Side-chain replacements in a nanobody against a DUF7574 protein

The target is a DUF7574 domain-containing protein from unclassified Caudoviricetes.

Target sequence: MALVTKFNYETMTNEAVPGTEDFIAVHDFYGGGYDWSSFHAYYSPSARRFFWYTDSGCSCYGPMESVDSIGDFEVGSREDLIRAWNAWAVVTRDYDVTLDEKISGALEIRRFKEAA

Starting nanobody, numbered sequentially along the chain: QVQLVESGGGLVQAGDSLRLSCAASGRIFSGAAMAWFRQAPGKEREFVAAIRWRGDDTYYADSVRGRFTISKDNAKNTVNLRMNSLKSEDTAIYYCAAAPWFHPRRYHIDPAYDYWGQGTQVTVSS

Structure prediction before any mutation:
């Protein structure tokens, strides 16, 4: 079952976002009150690269509604992803990511096993 | 991927209380929605309650508001449904469900949920 999907209101089904079918979850964060912010990180075994997406909105819609394909993701190495997470966690305006949460997220990314 | 297993169903009398539990194994995204649905004999599966995995926002069908309480324990990966003042019309198979991300316009519809438990029977006798 695909981890990255988009709801199709005409068919009333979740459909996999093209190119993301092999994504494995690496890290995710969702925070906020009235407005929300989110960070979504994956690994693609076939591409041997990390992919991530950041999003924000209000209580009227959910994360990743604007994602149409793998091309909408940032891509890079594990170290690129760690830098992206650390930077995002510092500048997120709608939720104070705690120091412990920042450290935990970076550790989760660093400890991720790419596997064969 | 997440696997869901419900427990706590049974036979009770009208007016009684009952607590259902849903144990999740595997990864639950921090922005996930967890929900309870139910299906009475001869009827379509219907929404009962939902909760956001991060934060405390809860949502209820009108038919159960004020009587049922959905709650969670993130450390134990569980979602619970406390059902008070049970009525015969609450008789159904209760299903735990999960969606990777909460959506304010979709949390109450069956097709929005990717993961489902096998259900637990609740029977309320008069």
């Amino acid at each position: 079952m695909a981890l990255v999907t988009k709801f199709n209101y005409e068919t009333m089904t979740n459909e996999a976002v093209p190119g993301t079918e092999d994504f494995i979850a690496v890290h995710d964060f969702y925070g906020g009150g009235y407005d929300w912010s989110s960070f979504h990180a994956y690994y693609s075994p076939s591409a041997r690269r990390f992919f991530w997406y950041t999003d924000s909105g209000c209580s009227c819609y959910g994360p990743m509604e604007s994602v149409d394909s793998i091309g909408d993701f940032e891509v890079g190495s594990r170290e690129d992803l760690i830098r992206a997470w650390n930077a995002w966690a510092v500048v997120t305006r709608d939720y104070d990511v705690t120091l412990d949460e920042k450290i935990s997220g970076a550790l989760e990314i660093r400890r991720f096993k790419e596997a064969a | 991927q997440v696997q869901l297993v419900e427990s706590g169903g049974g036979l009770v009398q009208a007016g009684d209380s009952l607590r259902l539990s849903c144990a999740a194994s595997g990864r639950i995204f921090s922005g996930a929605a967890m929900a309870w649905f139910r299906q009475a004999p001869g009827k379509e599966r219907e929404f009962v309650a939902a909760i956001r995995w991060r934060g405390d926002d809860t949502y209820y069908a009108d038919s159960v508001r004020g009587r049922f309480t959905i709650s969670k324990d993130n450390a134990k990966n569980t979602v619970n449904l406390r059902m008070n003042s049970l009525k015969s019309e609450d008789t159904a198979i209760y299903y735990c469900a999960a969606a990777p991300w909460f959506h304010p316009r979709r949390y109450h519809i069956d097709p929005a949920y990717d993961y489902w438990g096998q259900g637990t029977q609740v029977t309320v006798s008069s």

Every structure and effect described here comes from computation, not from measurement.

Variant 1. His103→Tyr + Arg106→Ile alters the nanobody's CDR3. The starting design has no reliable placement on the target, so neither old residue has assignable contacts. The variant ranks about the same. Its placement is equally uncertain, and the starting design remains the incumbent.

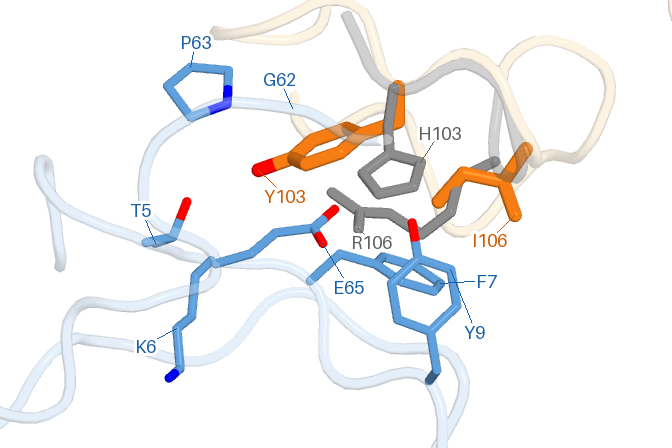
His103→Tyr + Arg106→Ile near target Thr5, Phe7, Tyr9 and Glu65, with old side chains gray, new ones orange and target residues blue. Each close-up shows one of several predicted models, with close polar atoms joined by dashes; the text goes by what most predictions agree on, which may be fewer bonds.

Variant 2. Pro111→Gly replaces another CDR3 residue with no assignable contacts. Predicted affinity is far higher, and the variant becomes the incumbent. Gly111 forms a main-chain hydrogen bond with the backbone of target Asn14. Removing the proline ring frees an amide NH and relaxes the loop, which probably lets it lie against this target strand.

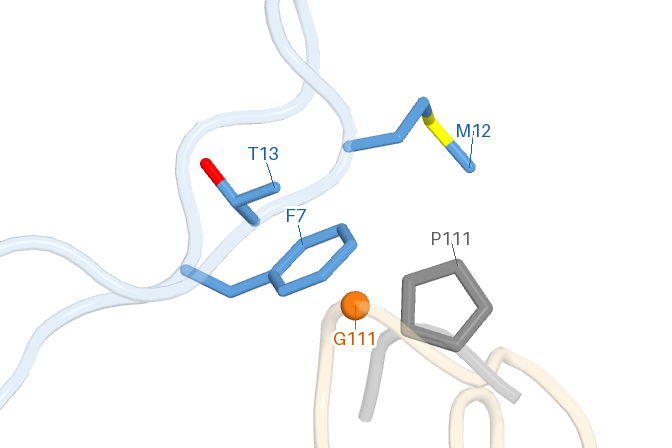
Pro111→Gly beside target Phe7, Met12 and Thr13.

Variant 3. Phe102→Tyr + Arg106→Tyr changes two CDR3 residues. Phe102 only grazes target Gly62 and Pro63, while Arg106 rests on Phe7 and Tyr9, hydrogen-bonds to Tyr9 and forms a salt bridge with Glu65. The predicted effect is neutral, so the incumbent stays. Tyr102 remains peripheral, and Tyr106 keeps only the aromatic packing, suggesting that the arginine's polar bonds are dispensable.

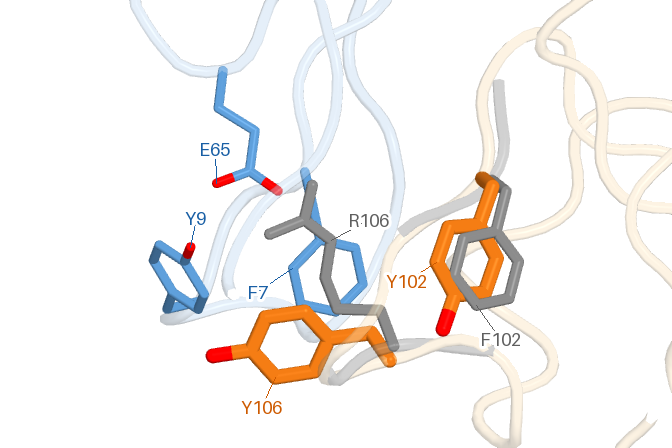
Phe102→Tyr + Arg106→Tyr with target Phe7, Tyr9 and Glu65.

Variant 4. Pro104→Val + Arg106→Phe replaces that arginine along with a CDR3 proline lying against the target loop at Ser59, Cys60 and Tyr61. The pair is predicted to be harmless, but is not adopted. Of those loop contacts Val104 retains only Ser59, while Phe106 covers target Phe7, Tyr9 and Met12. Loss at one site may offset gain at the other.

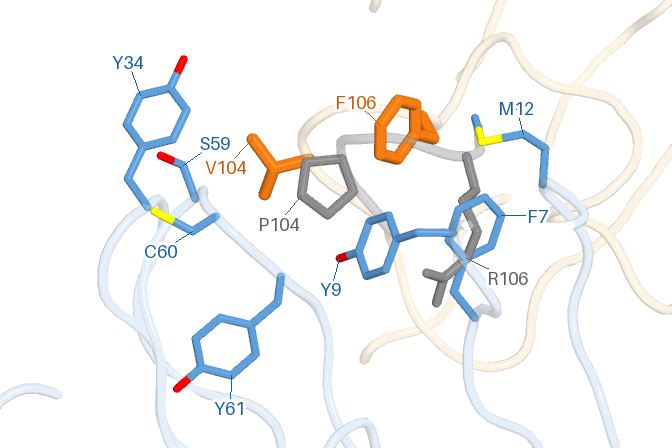
Pro104→Val + Arg106→Phe with target Phe7, Tyr9, Met12, Ser59, Cys60 and Tyr61.

Variant 5. Trp101→Tyr + Arg106→Val combines another replacement of the arginine with one at a CDR3 tryptophan that contacts target Asp28, His40 and Pro63. The variant ranks better and becomes the incumbent. Tyr101 preserves that packing, adds Met64, and hydrogen-bonds to Asp28, His40 and Tyr42; Val106 stays against Phe7 and Tyr9. A hydroxyl-bearing ring plausibly suits this partly polar site, though neither replacement is tested alone.

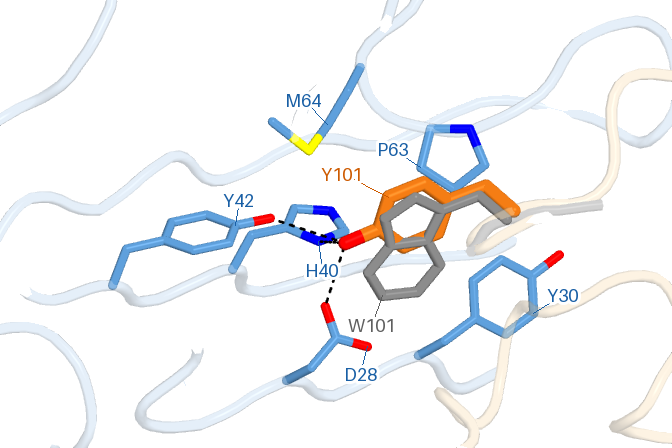
Trp101→Tyr among target Asp28, His40, Tyr42, Pro63 and Met64.

Variant 6. Arg105→Ile + Gly111→Ala replaces a CDR3 arginine in faint contact with target Tyr9, Cys60 and Glu65, and the glycine bonded to Asn14. Predicted affinity falls sharply, and the pair is dropped. Ile105 packs against Tyr9, but Ala111 loses the backbone bond and merely brushes the target. Even a methyl group may hold the two backbones apart, although losing the arginine could also contribute.

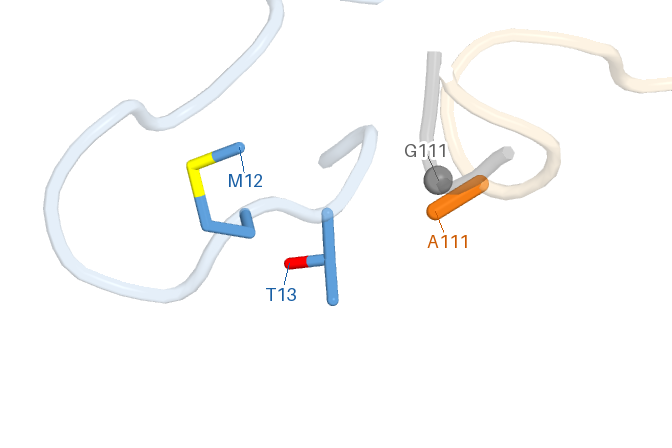
Gly111→Ala beside target Met12 and Thr13.

Variant 7. Pro104→Arg + Val106→Pro exchanges residues that rest on target Cys60 and Tyr61 and on Phe7 and Tyr9, respectively. This variant ranks far worse and is set aside. Arg104 gains a salt bridge with target Asp68 and a hydrogen bond to the Glu65 backbone, and Pro106 keeps its aromatic neighbors. However, the nanobody shifts, and its Ser30 and Arg52 lose hydrogen bonds to target Tyr30. Moving the proline may distort CDR3.

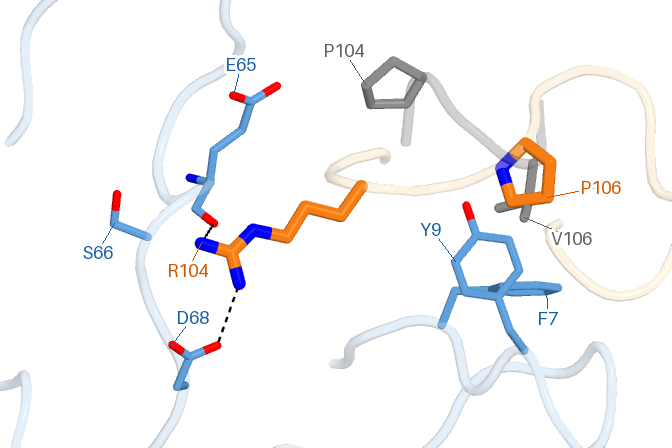
Pro104→Arg + Val106→Pro near target Phe7, Tyr9, Glu65 and Asp68, with the old binder overlaid on the new pose.

Variant 8. Pro100→Leu + His103→Arg changes a CDR3 proline that scarcely reaches target Leu3 and a histidine that contacts Gly62 and hydrogen-bonds to Glu65. The predicted effect is strongly positive, giving a new incumbent. Leu100 packs against target Leu3, while Arg103 lies on Phe7 and hydrogen-bonds to Asn14 and to both the side chain and backbone of Thr5. Nanobody Tyr101 trades its bonds to target Asp28 and His40 for one to the Leu3 backbone. Together the replacements appear to secure the target's N-terminal segment, though their shares cannot be separated.

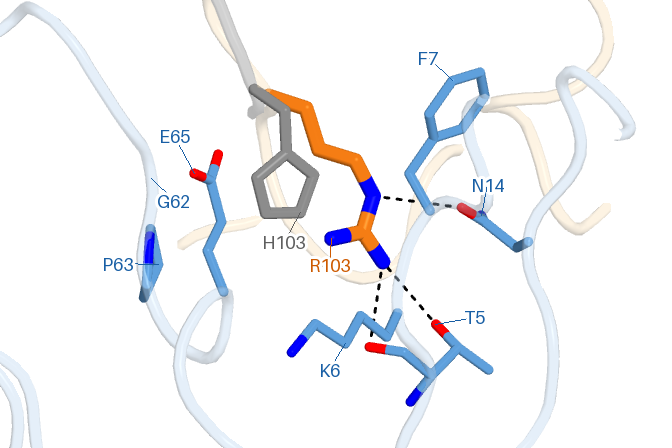
His103→Arg with target Thr5, Phe7, Asn14, Gly62 and Glu65.

Variant 9. Phe29→Met + Gly111→Pro replaces a CDR1 ring that contacts target Ala25 and Asp28, and the glycine paired with Asn14. The combination is predicted to be very harmful and is discarded. Met29 retains only Asp28. Pro111 touches target Phe7 and still has a backbone bond to Asn14, but cannot donate one, and nanobody Arg103 loses its own bond to Asn14. Variant 2 makes the proline the likelier cause.

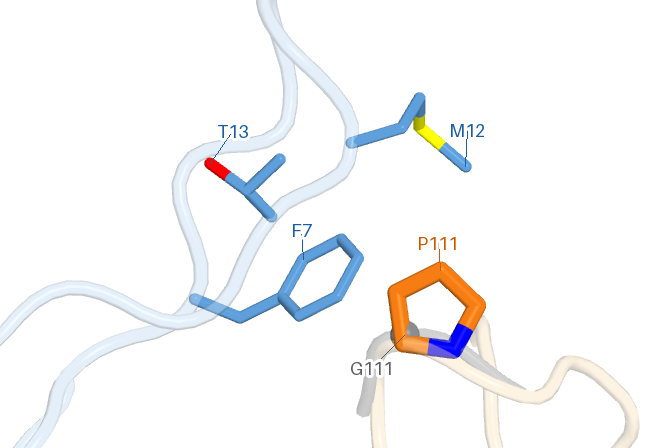
Gly111→Pro beside target Phe7, Met12 and Thr13.

Variant 10. Arg52→Met + Gly111→Trp alters the same glycine and a CDR2 arginine that both packs against and hydrogen-bonds to target Tyr30. Predicted affinity is much lower, leaving the incumbent in place. Met52 keeps the packing without the bond. Trp111 contacts target Met12 but gives up the Asn14 backbone bond, and nanobody Ile109 leaves target Phe7. Bulk at 111 probably displaces the loop, though either lost bond may matter.

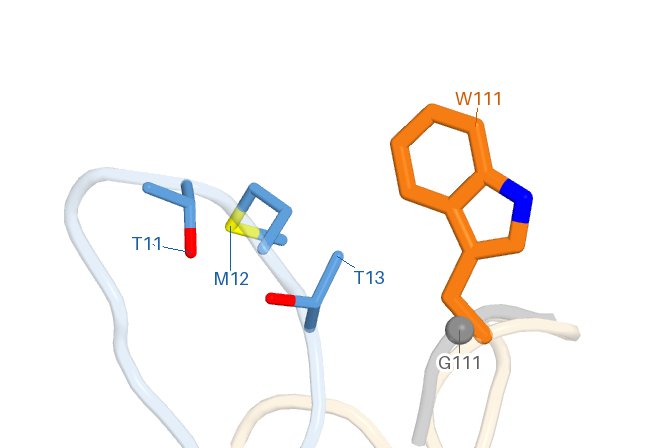
Gly111→Trp beside target Thr11, Met12 and Thr13.

Variant 11. Pro104→Glu replaces only the proline, which now sits against target Cys60, Tyr61 and Gly62. The variant ranks worse and is not kept. Glu104 contacts just Ser59, and nanobody Arg103 loses a hydrogen bond to target Thr5. A flexible acid probably fits this loop less snugly than the ring, and nearby target Glu65 may repel it.

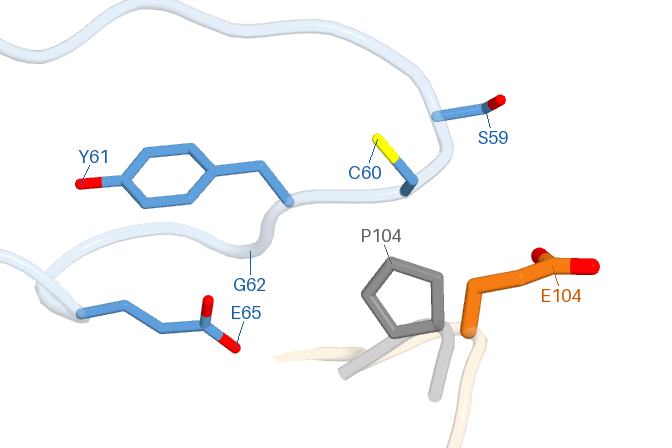
Pro104→Glu with target Ser59, Cys60, Tyr61, Gly62 and Glu65.

Variant 12. Val106→Pro + Ala112→Gly changes two CDR3 residues that touch target Phe7; the valine also meets Tyr9, and the alanine's backbone bonds to Asn14. A strongly negative predicted effect rules the pair out. Pro106 loses Tyr9, and Gly112 keeps its bond but loses Phe7. In CDR1, Arg27 and Ser30 also lose their bonds to target Asp28. Thinner cover over the aromatic patch is a plausible cause, as is an altered loop shape.

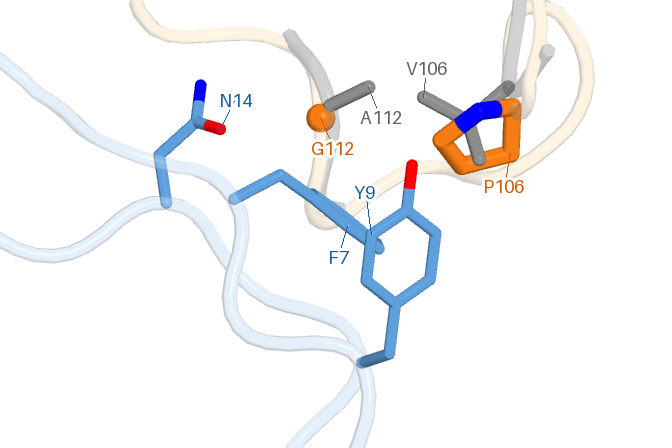
Val106→Pro + Ala112→Gly with target Phe7, Tyr9 and Asn14.

Variant 13. Tyr101→Asp removes a ring that packs against target His40 and Met64 and hydrogen-bonds to Tyr42 and the Leu3 backbone. The replacement is predicted to be harmful, and the incumbent stands. Asp101 makes only glancing contact with His40 and Pro63, and nanobody Arg54 loses its hold on target Phe29 and Tyr30. Aspartate seems too short and too polar for a site that accommodates tryptophan or tyrosine.

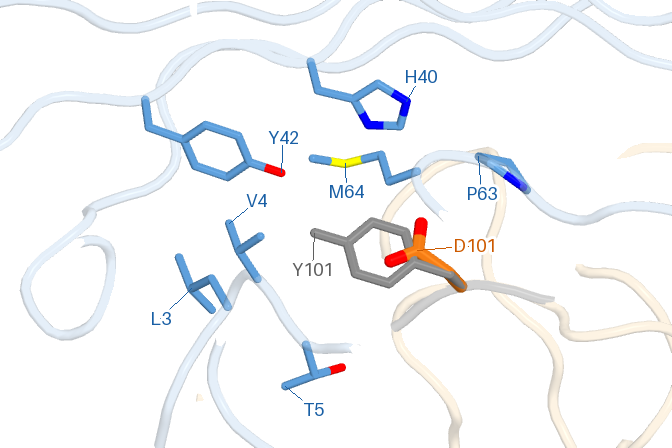
Tyr101→Asp with target Leu3, His40, Tyr42, Pro63 and Met64.

Variant 14. Gly111→Arg + Tyr115→Arg replaces the glycine bonded to target Asn14 and a CDR3 tyrosine resting on Met1. The design ranks far worse and is dropped. Arg115 still touches Met1. Arg111 packs against target Met12 and Thr13 and bonds to the Met12 backbone, but the Asn14 bond disappears, as do CDR1 bonds to Asp28. Again, a side chain at 111 may obstruct close backbone pairing, though its effect is not isolated.

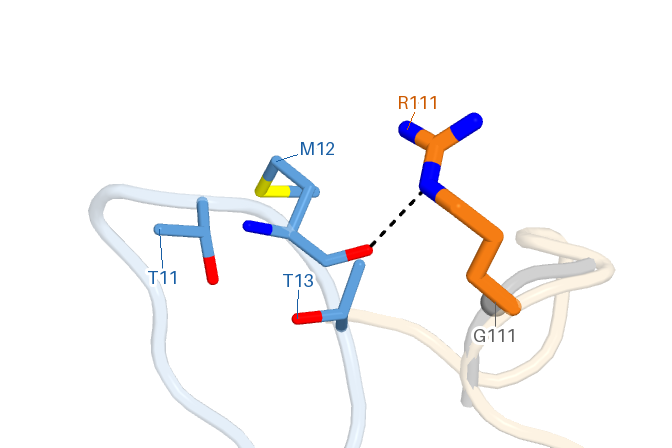
Gly111→Arg beside target Thr11, Met12 and Thr13.

Variant 15. Pro104→Ile puts a branched hydrocarbon in place of the ring lying on target Cys60, Tyr61 and Gly62. Predicted affinity is lower, so the proline stays. Ile104 keeps Cys60 and gains a backbone hydrogen bond to target Glu65, but nanobody Arg27 and Arg54 lose salt bridges with target Asp28 and Glu101, respectively. Proline's shape and rigidity seem to matter more than hydrophobicity alone, although valine is tolerated in the different setting of variant 4.

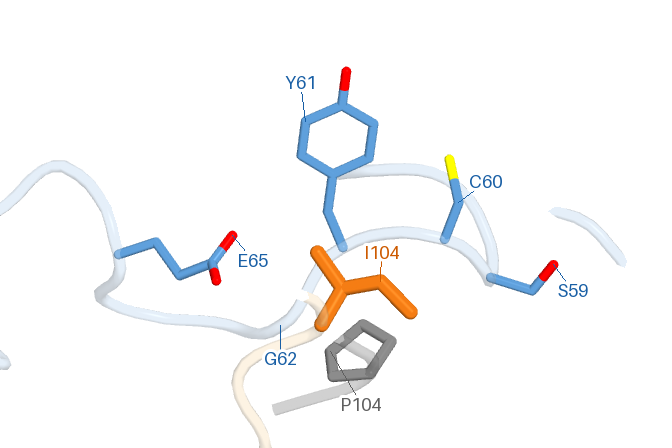
Pro104→Ile with target Ser59, Cys60, Tyr61, Gly62 and Glu65.

Variant 16. Arg54→Asn shortens a CDR2 residue that packs against target Phe29 and Tyr30, hydrogen-bonds to the Tyr30 backbone and forms a salt bridge with Glu101. Predicted affinity is essentially unchanged, and the incumbent is retained. Asn54 keeps only the packing on Tyr30. The lost contacts apparently contribute little, for reasons the structure does not make clear.

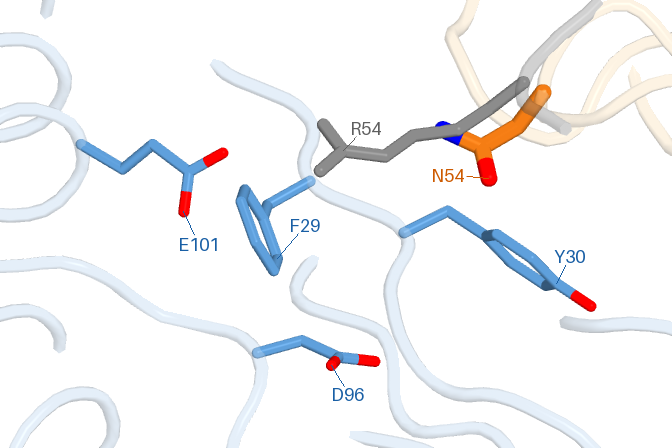
Arg54→Asn with target Phe29, Tyr30, Asp96 and Glu101.

The best design overall is variant 8, carrying Pro100→Leu + Trp101→Tyr + His103→Arg + Arg106→Val + Pro111→Gly. It ranks far above the start, and its interface is predicted with confidence.

Final sequence: QVQLVESGGGLVQAGDSLRLSCAASGRIFSGAAMAWFRQAPGKEREFVAAIRWRGDDTYYADSVRGRFTISKDNAKNTVNLRMNSLKSEDTAIYYCAAALYFRPRVYHIDGAYDYWGQGTQVTVSS

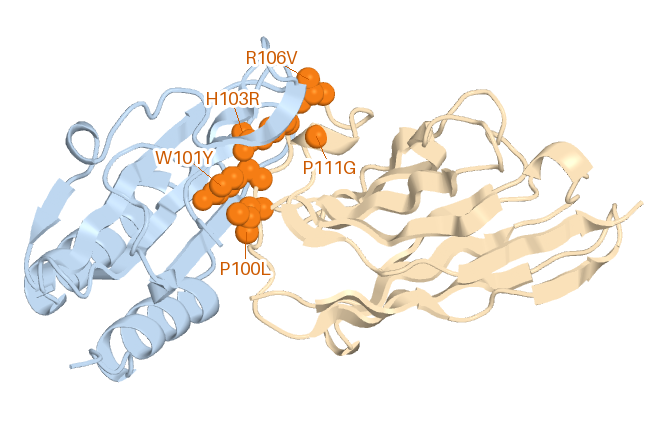
The final complex, with the target pale blue, the nanobody pale orange and side chains that differ from the start as orange spheres.

The predictions favor a binder whose CDR3 fits closely against the target's N-terminal strands. The clearest preference is for glycine at binder position 111, pairing with the backbone of target Asn14. Around target Phe7, Tyr9 and Met12, the favored design supplies nonpolar cover from Val106, Ile109 and Ala112, with larger aromatic rings also tolerated at 106. Leucine at 100 and arginine at 103 are favored together, one covering target Leu3 and the other bridging Thr5 and Asn14. Position 101 suits an aromatic ring, probably best with a hydroxyl, near target His40, Tyr42 and Met64, and position 104 suits proline against Cys60 to Gly62. CDR1 and CDR2 add contacts around target Asp28 and Tyr30, although Arg54's salt bridge appears optional.

The predictions disfavor aspartate at 101, glutamate or isoleucine at 104, and proline at 111. Other side chains at 111 and proline at 106 are also best avoided, though that evidence comes only from paired replacements.